The target is a CopG-family ribbon-helix-helix protein from Alphaproteobacteria, or possibly one domain of it.

Target sequence: MTSSIRDNQKPKRGRPPTGGRGQMIGVRLQPDQLAALDAWIEAQGERLSRPEALRRILATALER

Starting nanobody, numbered sequentially along the chain: QVQLQESGGGLVQAGGSLKLSCTASGLTDDIISMGWFRQIARKKREFVASIEYRSGRTNYLDSVKGRFIISRDDAKNTLYLQMNSLKPEDTAVYYCAALEVTIRGTRLSLSMYWGQGTQVTVSS

Predicted complex (target, then binder):
Amino acid sequence: MTSSIRDNQKPKRGRPPTGGRGQMIGVRLQPDQLAALDAWIEAQGERLSRPEALRRILATALER
Amino acid sequence: QVQLQESGGGLVQAGGSLKLSCTASGLTDDIISMGWFRQIARKKREFVASIEYRSGRTNYLDSVKGRFIISRDDAKNTLYLQMNSLKPEDTAVYYCAALEVTIRGTRLSLSMYWGQGTQVTVSS
Repeated sequence: MTSSIRDNQKPKRGRPPTGGRGQMIGVRLQPDQLAALDAWIEAQGERLSRPEALRRILATALER
Repeated sequence: QVQLQESGGGLVQAGGSLKLSCTASGLTDDIISMGWFRQIARKKREFVASIEYRSGRTNYLDSVKGRFIISRDDAKNTLYLQMNSLKPEDTAVYYCAALEVTIRGTRLSLSMYWGQGTQVTVSS
């Protein structure tokens, strides 16, 4: 969900973090891919959900 | 294909130091992170330290923070783990790992590569 153009009337809190909103998609991971994702999450030193971790990995890969 | 080989393990007295090396071949620009994990006897493999390739950001297991330092030498394709103030609890097989993320057309692929491990034994 992107910001609303007509949002003069929205008393919303601040904008969610970049990459926290958007269109929903489903992702199926093979067992070895899921294991790699979980190892990467452990290496981040913070509590990340699998969807958030995937978003960060995608952002990093696309910076190229 | 990415291949990793660890070295530098051995026997050391408590309070001592060791420096582990991980020589990598086949690394591509798609490697986003490298790190070290360890297998303590009768326990699950656990994360030790990592370095993110583009940012240089590092992360450490809390119990090794301040004692272990991860670094890399890109010219030699080598990842290091400097281990200081070693404790008997650090005794384990240490594994080098690399995460590759590729996007080819519409396909996203995640691959974790592992070395064979190097034994570190810390005597009291």

All structures and effects on binding are computed from models of the interface, not measured.

The first candidate carries L110P in CDR3, and the predicted consequence is weaker binding than the starting design, which serves as the reference. Neither nanobody settles into a reliable pose, so no particular contact explains the loss. Proline removes a backbone NH, restricts the loop and has less hydrophobic reach than leucine, any of which could contribute. The mutation is discarded.

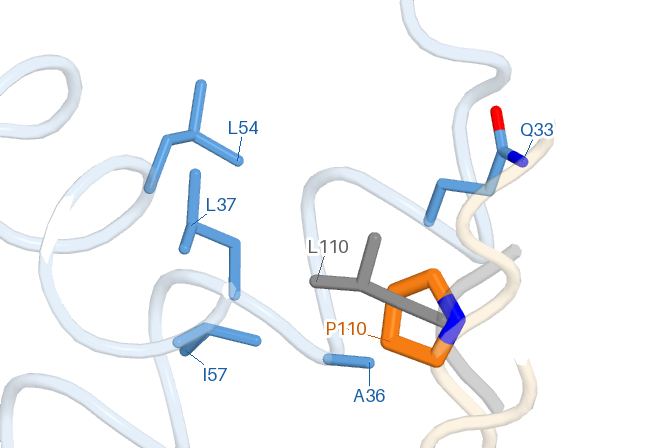
L110P near target Gln33, Ala36, Leu37, Leu54 and Ile57, with the old side chain in gray, the new one in orange and target residues in blue. Only one of the repeated predictions is pictured each time, with dashes for its possible hydrogen bonds; the text goes by what most predictions agree on, which may be fewer bonds.

If S33A/T106R is introduced, the reference is expected to be matched as a binder. The pair removes a hydroxyl from CDR1 and replaces a small polar CDR3 residue with a long cationic one. The binding mode is uncertain before and after, leaving it unclear whether both changes are harmless or their effects cancel. Neither is retained.

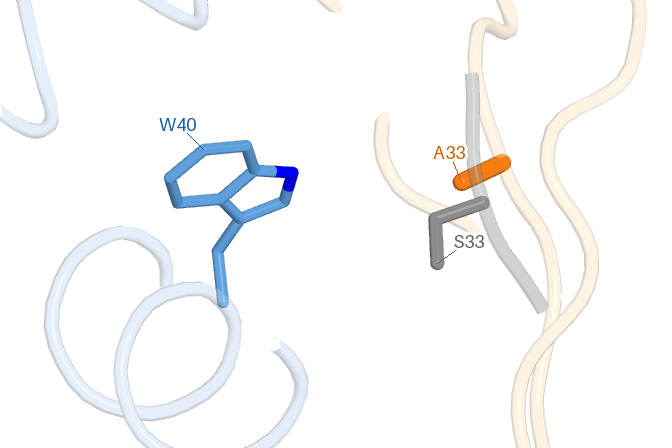
S33A shown with target Trp40.

The S33G/R54K variant should, by prediction, bind about as well as the reference. The reference offers no dependable contacts for comparison. In the candidate, Gly33 in CDR1 has no consistent partner, while Lys54 in CDR2 only grazes target Arg64. Lysine preserves the positive charge, which offers no attraction to an arginine, and glycine has no side chain to contribute. The reference is unchanged.

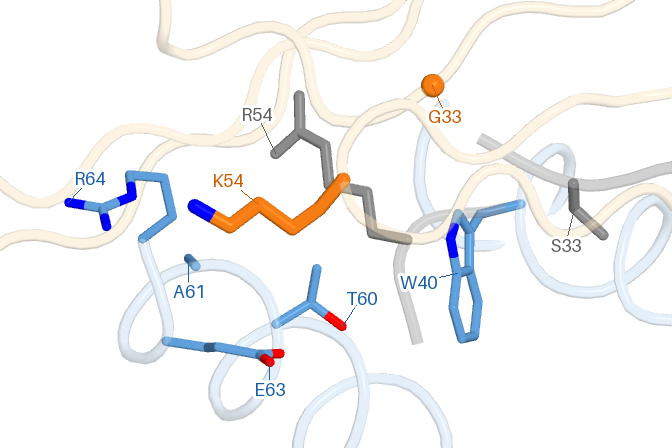
S33G/R54K shown with target Trp40, Thr60, Ala61, Glu63 and Arg64.

For V101L/S109D, the computed consequence is weakened binding. Both mutations fall in CDR3, where one lengthens a hydrophobic side chain and the other adds a negative charge. With no well-defined pose for either nanobody, the contacts do not explain the decline, and it cannot be assigned to one mutation. Both are dropped.

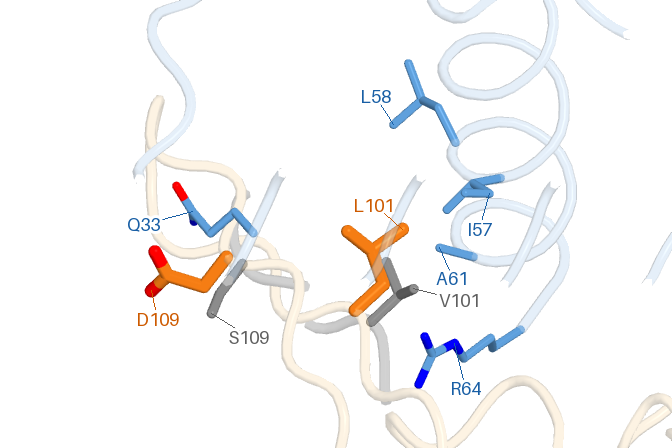
V101L/S109D shown with target Gln33, Ile57, Leu58, Ala61 and Arg64.

With N59W/S109R in place, the reference is predicted to remain the better binder. A large indole replaces a small amide in CDR2, and CDR3 gains a positive charge. Again, neither complex is resolved with confidence. Binder Ser109 has now been exchanged for both charges in unfavorable candidates, but each has a second mutation that could be responsible. This pair is also set aside.

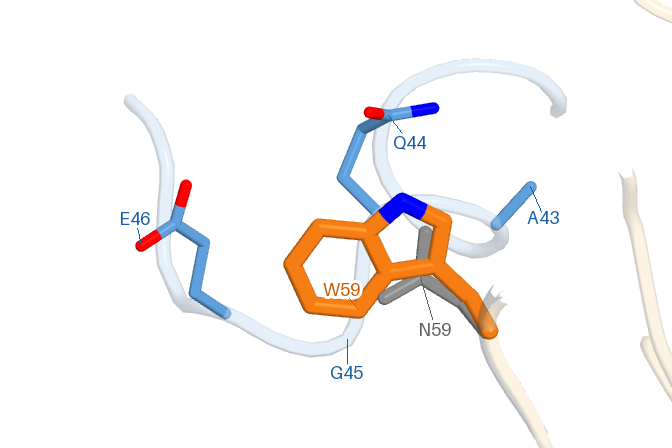
N59W shown with target Ala43, Gln44, Gly45 and Glu46, with the previous binder overlaid on the new pose.

The I32L variant is expected to bind as well as the reference. This CDR1 mutation moves the branch point of the side chain while preserving its size and hydrophobicity. The nanobody's placement stays uncertain with either isomer, and Ile32 is kept.

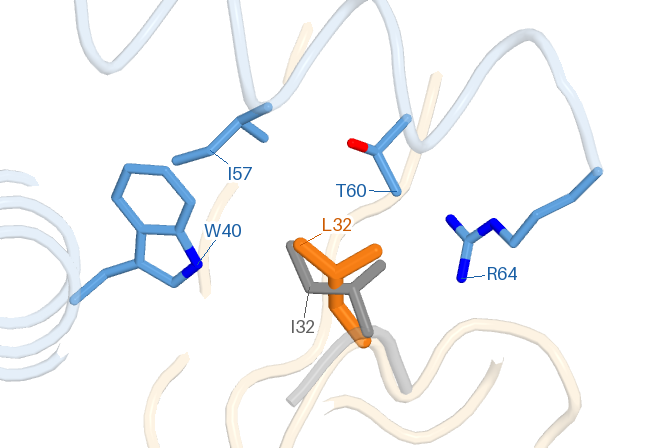
I32L shown with target Trp40, Ile57, Thr60 and Arg64.

The predicted result of I32L/L110V is weaker binding. There are no reliable contacts to compare, but I32L alone is neutral, which points to the CDR3 mutation as the likely cause. Valine, like proline, is shorter than leucine, so both results at binder position 110 are consistent with a need for hydrophobic reach. The candidate is not adopted.

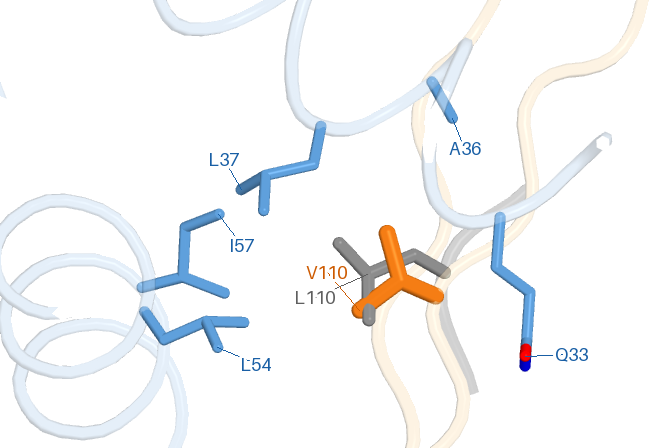
L110V shown with target Gln33, Ala36, Leu37, Leu54 and Ile57.

If D30N is made, the candidate is predicted to equal the reference. Asp30 in CDR1 has no assignable partner in the starting design, whereas Asn30 lies against target Arg64. The amide keeps the shape of aspartate without its charge, and the contact brings no evident advantage. Asp30 stays.

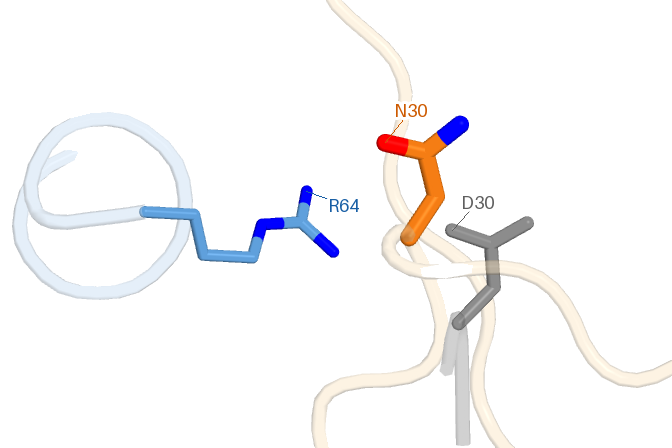
D30N shown with target Arg64.

The M112Y variant should have about the same modelled affinity as the reference. A flexible thioether in CDR3 gives way to a rigid aromatic ring with a hydroxyl. Because neither version docks convincingly, the tie says little about whether a ring would fit here in a well-formed interface. Met112 is retained.

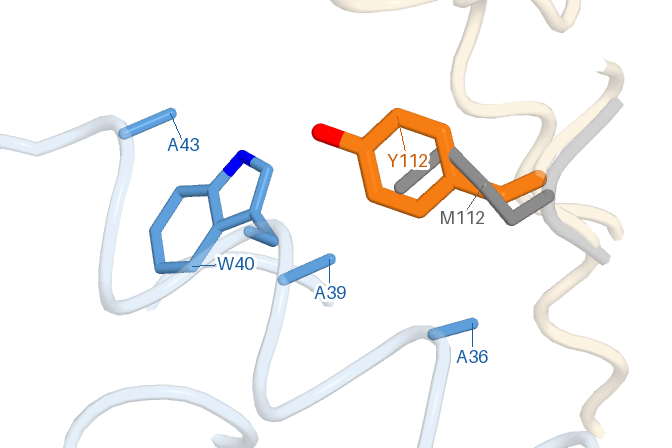
M112Y shown with target Ala36, Ala39, Trp40 and Ala43.

The computed consequence of L99F is greatly strengthened binding. With Leu99 in CDR3 the nanobody has no settled position, but Phe99 packs against target Ala36, Trp40 and Ile57. These helical residues form a nonpolar patch, with the small alanine leaving room beside the tryptophan. A broad, rigid phenyl ring plausibly fills that space better than leucine and so anchors the nanobody. This candidate becomes the reference.

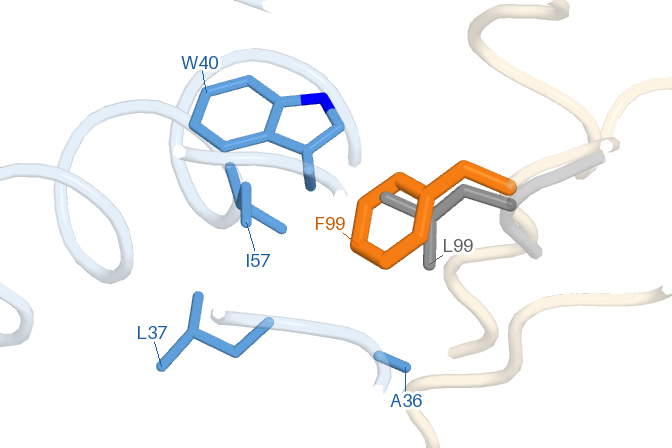
L99F shown with target Ala36, Leu37, Trp40 and Ile57.

If D30N is added to the Phe99 design, the new reference is expected to be matched. Asp30 in CDR1 now has defined interactions with target Arg64, namely a salt bridge and a hydrogen bond involving the backbone. Asn30 keeps only a glancing contact. Arg64 is the last residue of the target chain and probably exposed, so competition from water may make the ion pair worth little. The mutation is again left out.

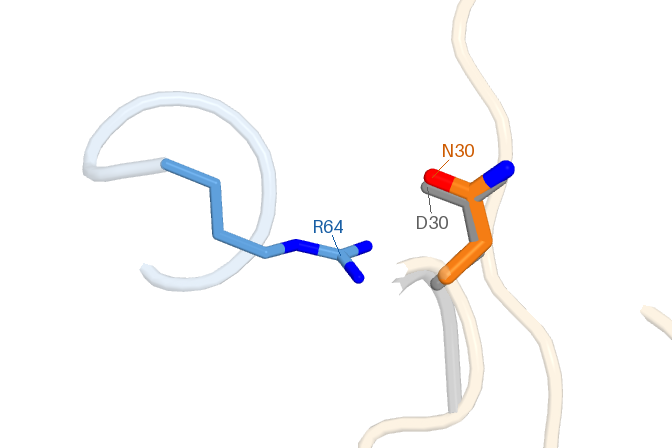
D30N in the Phe99 background, shown with target Arg64.

The L110S variant is predicted to bind far less tightly than the reference. Leu110 in CDR3 rests against target Leu37, next to the patch occupied by binder Phe99, and with serine the pose is no longer reliable. A short polar side chain cannot reproduce this leucine-to-leucine packing. Together with the proline and valine results, this suggests that the position needs a sizeable aliphatic group. Leu110 is preserved.

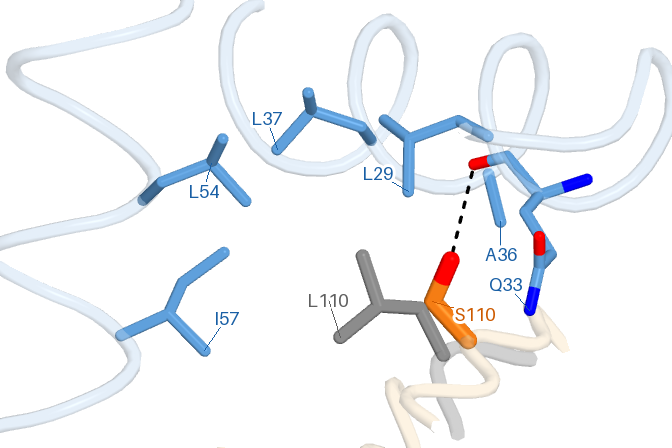
L110S shown with target Leu29, Gln33, Ala36, Leu37, Leu54 and Ile57.

For D30Y/F99N, the modelled consequence is a large loss of binding. In the reference, Asp30 in CDR1 pairs with target Arg64, and Phe99 in CDR3 covers Ala36, Trp40 and Ile57. The candidate has no defined binding mode. Placing a small polar amide against the nonpolar patch is the likelier cause, since D30N shows that the salt bridge is dispensable. A penalty from the bulk of Tyr30 cannot be excluded, however, and both mutations are rejected.

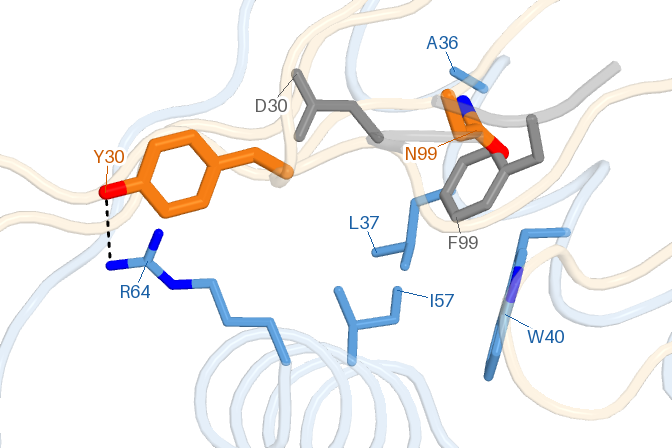
D30Y/F99N shown with target Ala36, Leu37, Trp40, Ile57 and Arg64.

With T102I/S111T, the reference is predicted to be outperformed. Neither threonine nor isoleucine at binder position 102 contacts the target consistently, and Thr111 brushes target Ala36 just as Ser111 does. The visible change lies elsewhere in CDR3, where Leu110 gains packing against target Leu29. The new β-branched side chains may favor a loop shape that seats this leucine better, although their contributions cannot be separated. Both are carried forward in the new reference.

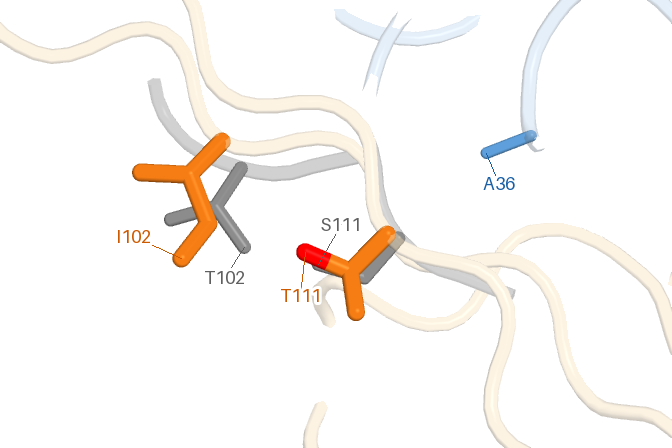
T102I/S111T shown with target Ala36.

The S33D/F99Y variant is expected to bind much more weakly than the reference. Ser33 in CDR1 lightly touches target Trp40, and Phe99 in CDR3 packs against that same tryptophan, Ala36 and Ile57. After mutation, the nanobody cannot be placed with confidence. The pair brings a carboxylate and a phenolic hydroxyl to a largely nonpolar surface, where either could be costly to strip of water. Which matters more is unresolved, and neither is kept.

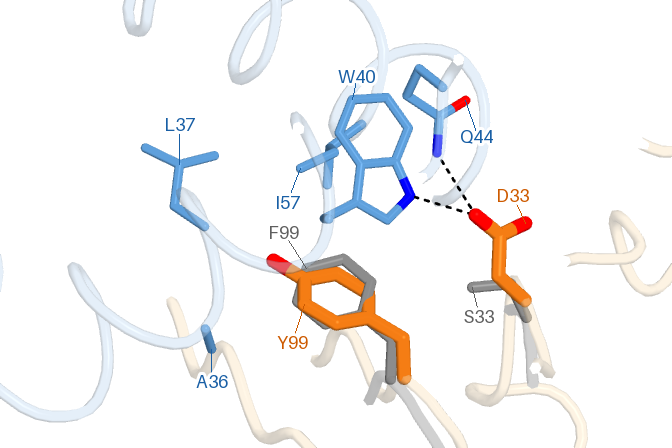
S33D/F99Y shown with target Ala36, Leu37, Trp40, Gln44 and Ile57.

The predicted effect of I32Y/M112F is sharply weakened binding. Ile32 in CDR1 lies against target Thr60, while Met112 in CDR3 spans Ala36, Ala39 and Trp40. With aromatic rings at both positions, the pose becomes uncertain. Crowding is a possible reason, as rings adapt less readily to a close-fitting surface. The neutral M112Y result might implicate Tyr32, but it comes from a design without a stable pose and does not clear Phe112. The reference stands.

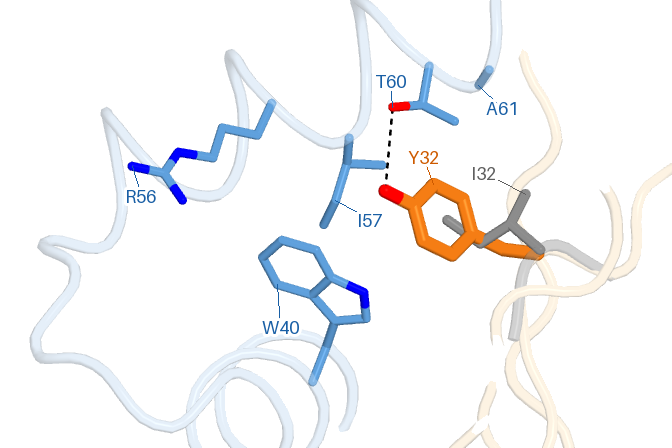
I32Y shown with target Trp40, Arg56, Ile57, Thr60 and Ala61.

If S33T/Y53V is introduced, the candidate is predicted to surpass the reference. Whereas Ser33 in CDR1 only skims target Trp40, Thr33 both packs against it and forms a hydrogen bond to it. Threonine keeps the hydroxyl and adds a methyl group, a combination suited to an indole with a nonpolar face and a polar NH. Position 53 in CDR2 has no persistent target contact as tyrosine or valine. The contacts therefore point to Thr33, though an indirect effect of Val53 remains possible. Both mutations are adopted.

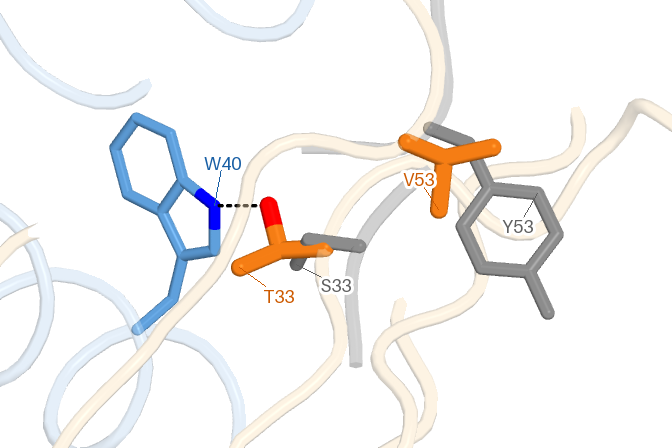
S33T/Y53V shown with target Trp40.

The best design overall carries S33T/Y53V/L99F/T102I/S111T. It is predicted to bind far better than the starting nanobody, with moderate confidence in the modelled interface.

Final sequence: QVQLQESGGGLVQAGGSLKLSCTASGLTDDIITMGWFRQIARKKREFVASIEVRSGRTNYLDSVKGRFIISRDDAKNTLYLQMNSLKPEDTAVYYCAAFEVIIRGTRLSLTMYWGQGTQVTVSS

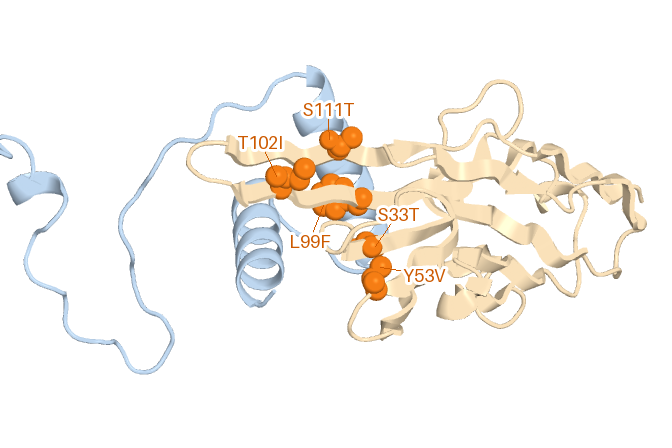
The final complex, with the target in pale blue, the binder in pale orange and side chains that differ from the start as orange spheres.

The predictions favor a binder that covers the nonpolar helical surface around target Trp40. The clearest preference is for phenylalanine at binder position 99, against target Ala36, Trp40 and Ile57. Next is leucine at position 110, which in the final model packs against target Leu29 and Gln33. Binder Met112 covers target Ala36, Ala39 and Trp40, and a small, uncharged hydroxyl-bearing residue, Thr33, also engages Trp40. Aliphatic binder residues extend this surface, with Ile32 on target Thr60, Val101 on Ile57 and Ile103 on Ala61. Ile102 and Thr111 are favored as a pair, perhaps through the shape of CDR3.

Other contacts appear in the final model, though their individual value is mostly untested. Framework Phe37 meets target Ala39, and framework Phe47 meets Glu42 and Ala43. In CDR2, Ser50 and Asn59 hydrogen-bond to the backbone of target Ala43, with Asn59 also resting on Gln44. Hydrogen bonds involving the backbone link binder Leu108 to target Gln33 and binder Asp29 to target Arg64. The salt bridge from binder Asp30 to Arg64 appears optional, since asparagine serves about as well.

The predictions most clearly disfavor shorter or polar replacements for binder Leu110. On the less certain evidence of paired mutations, they also argue against polar groups at position 99, a negative charge at 33, charge at 109 and aromatic rings at 32 and 112 together. Closely fitted hydrophobic side chains, with uncharged hydrogen bonds at their margins, are what the models favor against this target.